# Shaping a minibinder against a bacterial glutaredoxin

The target is a bacterial protein of the glutaredoxin family, and the binder is a helical miniprotein of 94 residues.

Target sequence: MPEVTVYTTSTCPWCSKLKSFLKEEGISFTEVNVGEDPEAARRMVKLTGQRSVPVTTIDEQIIIGYDPDGIRAALADVEAGES

Starting design: DGRRIVYNLNFIFDLQFGGIRFMLEFLEGRARGSRRFRRRIEEKRRRLEEVRRRLIRELARARSLREMARIIRRFIRELTRIELELLEIADELD

The two are predicted to dock like this:
């Protein structure tokens, strides 16, 4: 099962739209609110190279911004590899 | 303490600003065939850069950490407003 993490802030409408997409698709995810956790923000930037929100990680893959097609593709790749 | 609060608010501003810039580039690519959408997106890009310049200017004049925090929160709300307008454009382009 892939590990899906979404990095967000509370004031970011694109972040809210992304979370709604994941919920509607039935995709389980862990939310990290980097606006409330500066250490998490630093780790996100180090891990992904991105100084932006939202960012989604799916195992080792990184998807920047609101990108449903990119997320679906990443999940399909991980599921194919698990088979 | 107030220094930590200001520091965290600056992080939030920077992250949200970066996300908006990313989405602007995405939408600009999708709007290449429409002068109307390109003009709307360009106006949002100009507002975004203005928000950053105004934030820097107002912070330079702030006289307390409490005032700095208030200023940054106000400009985060401006970023959120721009972001919502970009979401409207994105929905119209679909």

The binder meets the target with its first and third helices. On the first, Leu15 lies along the target's Arg51–Val53 loop and forms a backbone hydrogen bond with Val53, while Gln16 hydrogen-bonds to the target's Thr11. The third covers the target's Pro13 and Trp14, and its Asp91 makes a salt bridge with the target's Lys17.

Each step applies one or two substitutions to the current lead, the best design so far. All structures and effects on binding come from computation, not from measurement.

## What do Leu86Ala and Leu87Phe do?

The pair is predicted to bind far more weakly. In the binder's third helix, Leu86 only grazes the target's Trp14, but Leu87 rests against Pro13, Trp14 and Lys17. The variant cannot be placed reliably. A rigid ring may be too bulky at 87, though either substitution could be responsible.

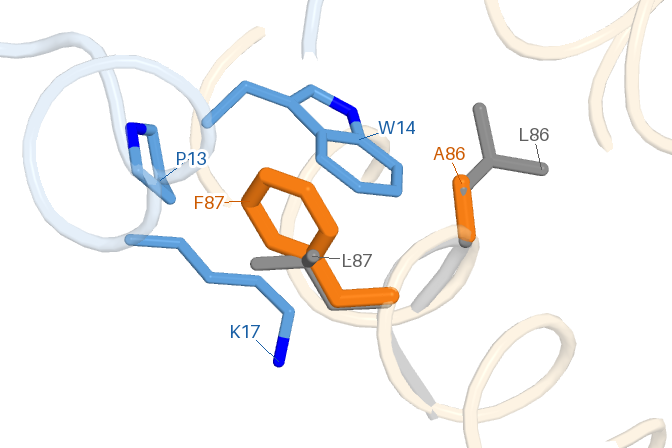
Leu87Phe and Leu86Ala, overlaid on the earlier pose near Pro13, Trp14 and Lys17, with old side chains gray, new ones orange and target residues blue. These views use one predicted model apiece and draw its polar contacts as dashes; the text goes by what most predictions agree on, which may be fewer bonds.

## How do Glu83Lys and Leu87Phe fare?

The calculation strongly disfavors them, again without finding a trustworthy pose. Glu83, in the third helix, touches the target's Pro13 and Trp14 and hydrogen-bonds to the Trp14 backbone. Lysine cannot accept such a bond, but with Phe87 also present the cause stays open.

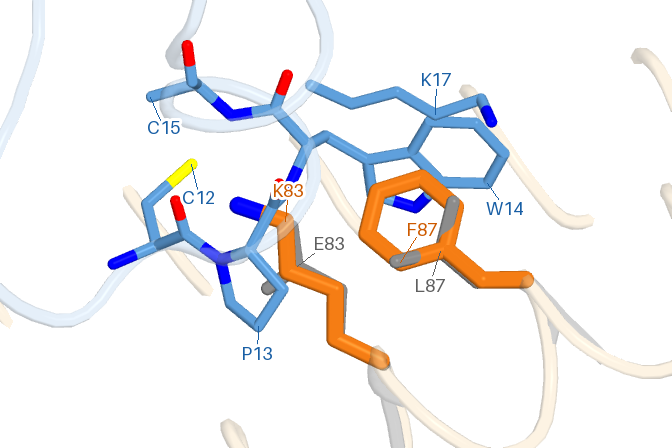
Glu83Lys and Leu87Phe, overlaid on the earlier pose near Pro13, Trp14 and Lys17.

## What comes of Phe11His and Met23Ile?

The predicted effect is strongly negative. Both sit in the binder's first helix, where Phe11 has no consistent partner and Met23 leans on the target's Trp14. Branched isoleucine might lack methionine's reach, but the variant's position is too uncertain to tell.

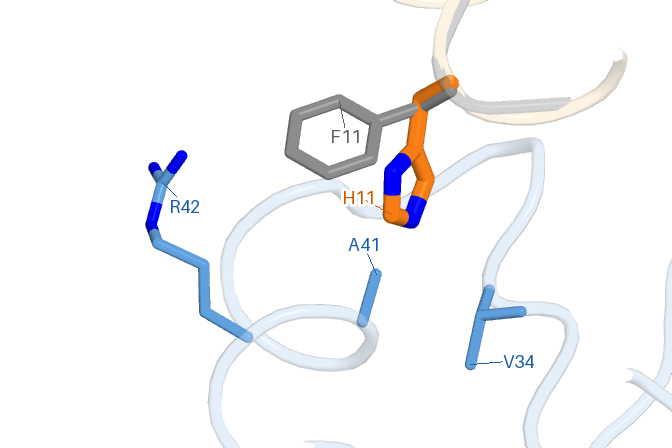
Phe11His, overlaid on the earlier pose near Val34, Ala41 and Arg42.

## What about Phe11Met and Met23Gln?

This design is predicted to bind far more tightly and becomes the current lead. Met11 reaches the target's Pro38 and Ala41, plausibly because a flexible, nonpolar chain fits where a ring does not. Gln23 keeps the contact with Trp14.

The binder's Ile12 and Gln16 also engage the target's Thr9, while Glu83 loses its hydrogen bond to Trp14. The gain belongs to the two substitutions together.

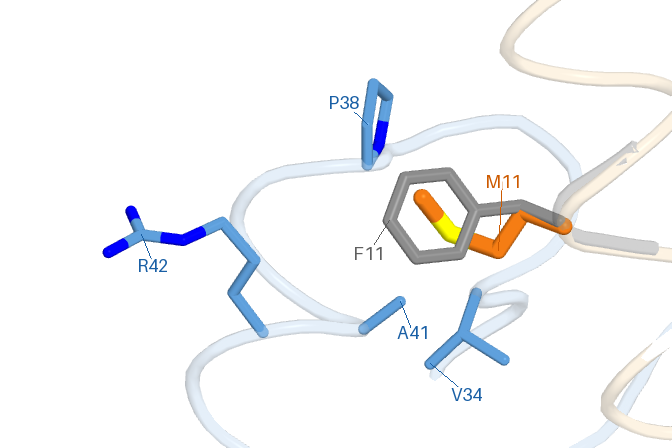
Phe11Met beside the target's Val34, Pro38, Ala41 and Arg42.

## Where do Leu84Glu and Leu87Ile lead?

They are favored by the calculation, and both are carried forward. Glu84 touches the target's Pro13 as leucine did, and Ile87 retains Pro13, Trp14 and Lys17. The unchanged contacts do not explain the gain, although isoleucine preserves the nonpolar character that should suit these rings.

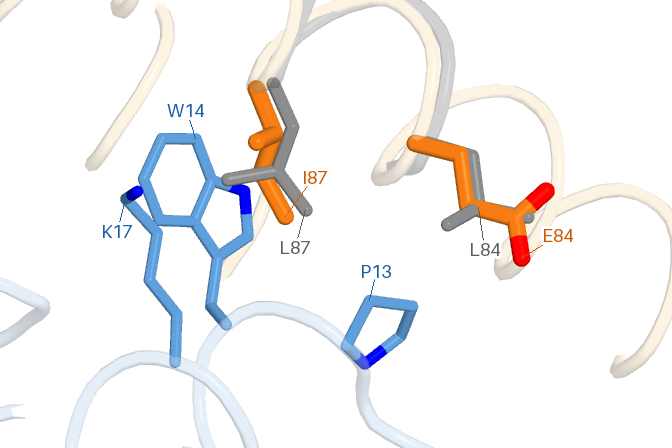
Leu87Ile and Leu84Glu beside the target's Pro13, Trp14 and Lys17.

## What does Glu83Leu change?

This single substitution is predicted to be highly deleterious. Leu83 still meets the target's Pro13 and Trp14, but other contacts go: the binder's Tyr7 loses a hydrogen bond to Arg42, Ile12 leaves Thr9, and Ile76 leaves Thr11. Position 83 faces the start of a target helix, where exposed backbone NH groups may prefer a polar neighbor to a bulky, greasy one.

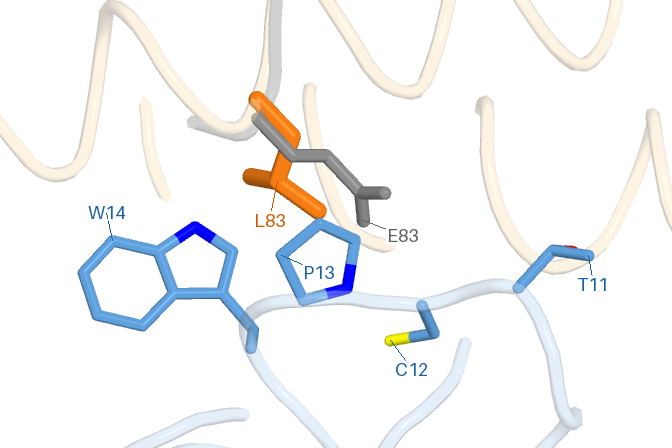
Glu83Leu beside the target's Thr11, Cys12, Pro13 and Trp14.

## How do Leu86Val and Ala90Leu turn out?

The variant is predicted to bind more weakly. In the third helix, Val86 keeps leucine's contact with the target's Trp14, and Leu90 reaches Trp14 and Tyr66, where alanine only brushed Trp14. The binder's Phe26 also picks up Asp67. Added contacts do not account for the loss, though valine's poor fit in helices might contribute.

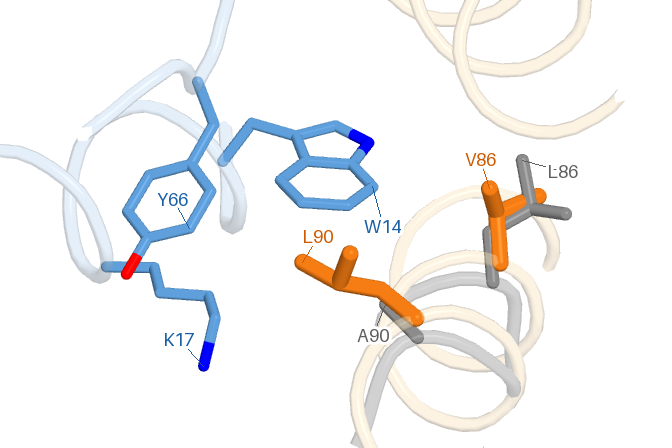
Ala90Leu and Leu86Val beside the target's Trp14, Lys17 and Tyr66.

## Do Phe22Asn and Asp94Asn matter?

The predicted effect is neutral, so the current lead stays. In the first helix, Phe22 lies against the target's Ile64 and Gly65, whereas Asn22 hydrogen-bonds to Ser52, perhaps an even trade of nonpolar contact for polar. Residue 94, at the binder's tail, has no lasting contact in either form.

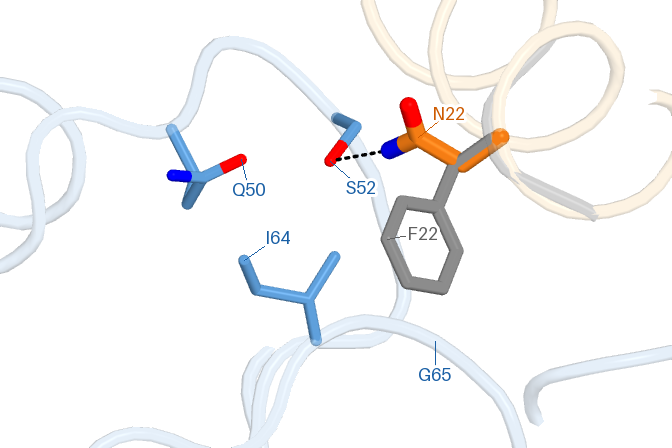
Phe22Asn beside the target's Gln50, Ser52, Ile64 and Gly65.

## What follows from Thr80Asp and Glu83Lys?

Predicted binding is much weaker, and no dependable pose emerges. Thr80, in the third helix, normally hydrogen-bonds to the backbone of the target's Thr11 and touches Pro13. Aspartate would bring a charge there and lacks threonine's hydroxyl donor. Lys83 now appears in a second poor variant, though never alone.

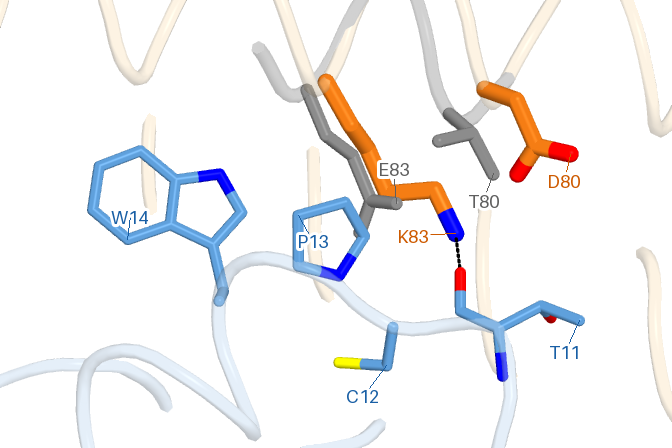
Glu83Lys and Thr80Asp beside the target's Thr11, Cys12, Pro13 and Trp14.

## What is the effect of Met11Val and Gly19Asn?

The calculation weighs heavily against this pair. Met11 spans the target's Gly35, Pro38 and Ala41, while the shorter valine only skims Val34 and Ala41. Further along the first helix, Asn19 presses on the target's Val53, which glycine scarcely met, and the Tyr7 bond to Arg42 disappears. Lost reach at 11, crowding at 19, or both could explain the drop.

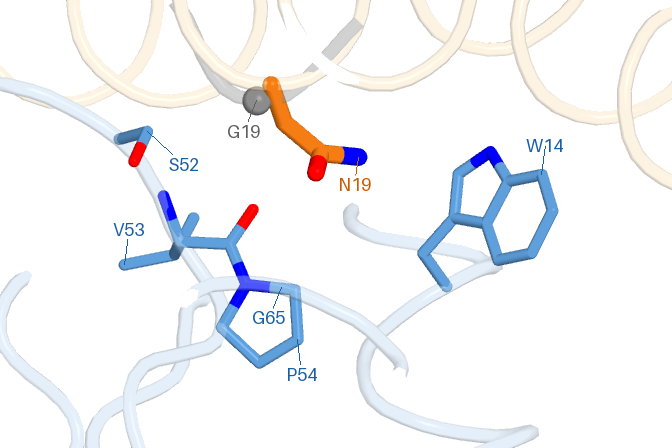
Gly19Asn beside the target's Trp14, Ser52, Val53, Pro54 and Gly65.

## What happens with Gly18Tyr?

Predicted binding is essentially unchanged, and the substitution is not kept. Gly18, in the first helix, has only slight contact with the target's Arg51 and Ser52. Tyrosine settles against Ser52, and the binder's Phe26 gains Asp67. There seems to be room for a ring here, but little reward.

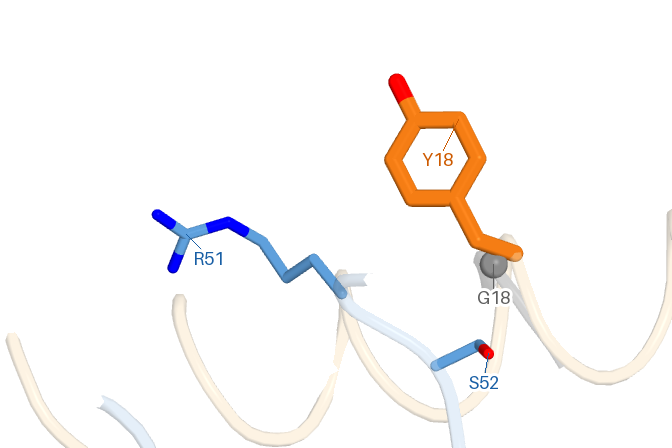
Gly18Tyr beside the target's Arg51 and Ser52.

## How do Arg47Asp and Thr80Asn compare?

They are predicted to be neutral and are left behind. Position 47, in the second helix, stays clear of the target. Asn80 preserves the bond to the target's Thr11 backbone and the contact with Pro13, and Glu83 regains its bond to the Trp14 backbone. However, the binder's Gln16 and Ile76 lose contacts with Thr11, which may offset that gain.

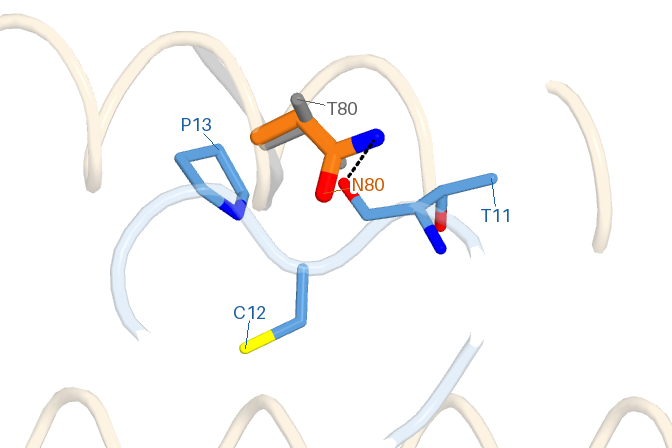
Thr80Asn beside the target's Thr11, Cys12 and Pro13.

## What does Glu83Ser bring?

It is predicted to be beneficial, and the variant becomes the current lead. Serine touches the target's Pro13 but gives up Trp14. The binder's Leu27 now meets Trp14 and Gln23 reaches Gly65, while Tyr7 leaves Pro38 and Ile76 slips from Thr11. A small polar residue may let the first helix settle closer around Trp14, a reading that also fits the poor result with leucine.

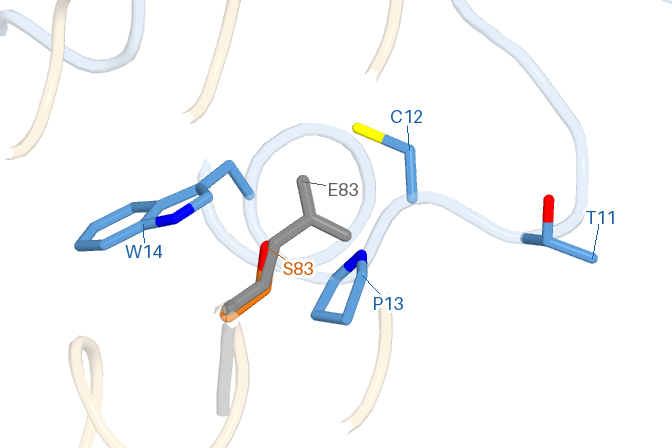
Glu83Ser beside the target's Thr11, Cys12, Pro13 and Trp14.

## Do Ile12Thr and Arg30Lys make a difference?

The calculation shows no real preference, so neither is adopted. In the first helix, Thr12 holds on to the target's Thr9 but loses isoleucine's contact with Gly35, while the binder's Tyr7 returns to Pro38. Neither residue at 30 engages the target. Position 12 apparently tolerates a smaller, more polar branched side chain.

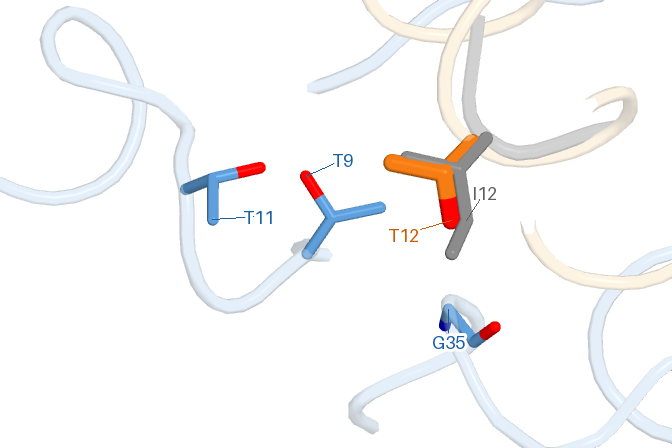
Ile12Thr beside the target's Thr9, Thr11 and Gly35.

## And Ile5Glu with Phe26Leu?

The predicted effect is negligible, and the current lead stands. Both lie in the first helix, with position 5 off the interface. Phe26 rests against the target's Asp67, whereas leucine only brushes Tyr66 and Asp67, suggesting that the ring contributes little.

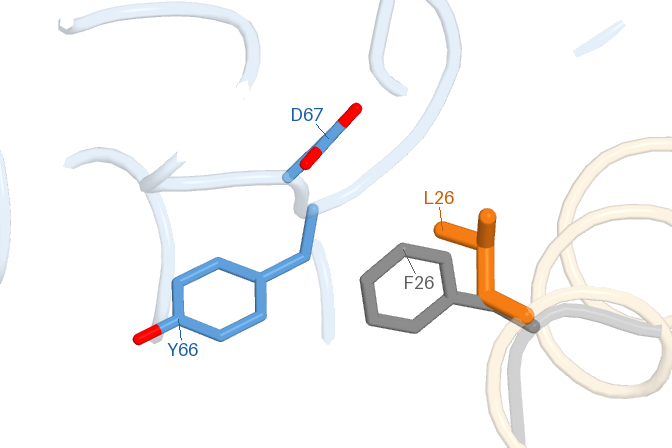
Phe26Leu beside the target's Tyr66 and Asp67.

## What results from Glu84Asn and Ile87Asp?

This variant is predicted to bind much more weakly. Asn84 still touches the target's Pro13. Asp87 forms a salt bridge with Lys17 but abandons isoleucine's nonpolar contacts with Pro13 and Trp14, and the binder's Gln23 loses Gly65 and Tyr66. Although Tyr7 gains Pro38, an exposed ion pair is probably poor payment for uncovering those rings. Asn84 may share the blame.

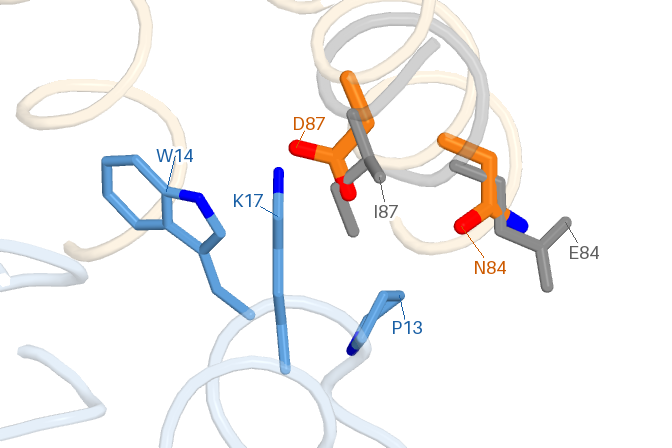
Ile87Asp and Glu84Asn beside the target's Pro13, Trp14 and Lys17.

## What does Thr80Asn do alone?

It leaves predicted binding much as it was and is not retained. Asn80 keeps threonine's contacts and adds a second hydrogen bond to the target's Thr11. The binder's Ser83 gains a bond to Trp14 and Tyr7 meets Pro38, but Leu27 leaves Trp14 and Gln16 again loses its bond to the Thr11 backbone. The two amides may be competing for the same threonine.

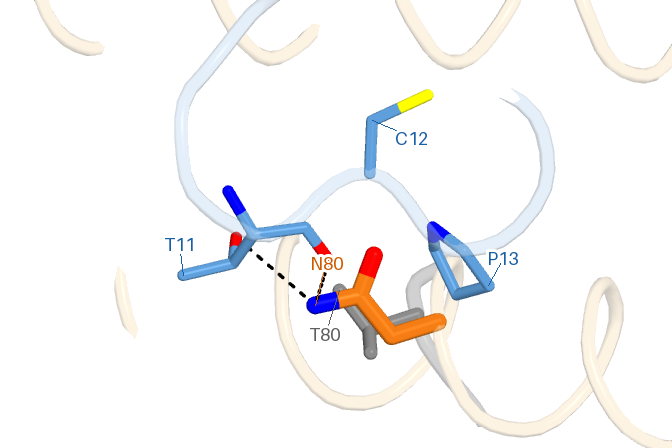
Thr80Asn beside the target's Thr11, Cys12 and Pro13.

## How do Gln23Asp and Ile76Leu perform?

The pair is disfavored by the calculation. Gln23 touches the target's Trp14, Gly65 and Tyr66 and hydrogen-bonds to the Tyr66 backbone. The shorter aspartate keeps only Trp14, now with a hydrogen bond, and Leu76 in the third helix loses a faint contact with Thr11. New contacts from the binder's Phe26 to Trp14 and Tyr66, and from Ser83 to Trp14, do not compensate. Lost reach at 23 is the likelier cause, though it is not isolated.

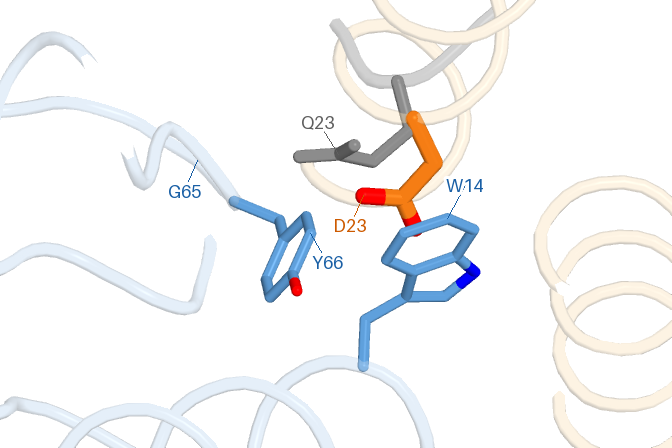
Gln23Asp beside the target's Trp14, Gly65 and Tyr66.

## The resulting design

The best design overall carries Phe11Met, Met23Gln, Glu83Ser, Leu84Glu and Leu87Ile. It is predicted to bind far more tightly than the starting design, and its interface is modelled with confidence.

Final sequence: DGRRIVYNLNMIFDLQFGGIRFQLEFLEGRARGSRRFRRRIEEKRRRLEEVRRRLIRELARARSLREMARIIRRFIRELTRISEELIEIADELD

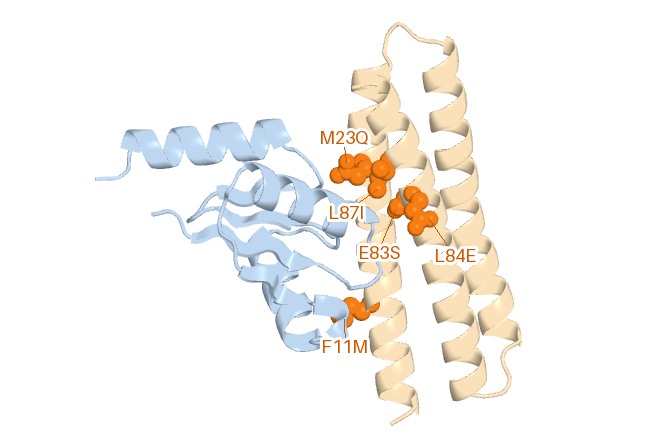
The whole final complex, with the target pale blue, the binder pale orange and side chains that differ from the start as orange spheres.

## What does this target want from a binder?

The predictions favor covering the target's Pro13 and Trp14 with aliphatic side chains, notably the binder's Ile87, supported by Leu27 and Leu86. Next to them, position 83 does best with small, polar serine, and 84 accommodates glutamate. Position 80 suits an uncharged hydrogen-bonding residue, threonine or asparagine, facing the target's Thr11.

On the first helix, the favored combination is a flexible, nonpolar Met11 against the target's Pro38 and Ala41 and a long, neutral Gln23 reaching the Tyr66 backbone. The binder's Leu15 and Gln16 anchor the target's Val53 and Thr11 loops, while Tyr7, Asp14 and Asp91 pair with Arg42, Arg51 and Lys17, though none of these five is varied. Binder positions 12, 18, 22 and 26 appear more forgiving.

The clearest thing to avoid is leucine at 83. Paired substitutions also argue against lysine at 83, phenylalanine or aspartate at 87, aspartate at 23 or 80, histidine or valine at 11, isoleucine at 23, asparagine at 19, and Val86 with Leu90. Extra contacts alone do not reliably improve predicted binding, especially when they displace existing ones.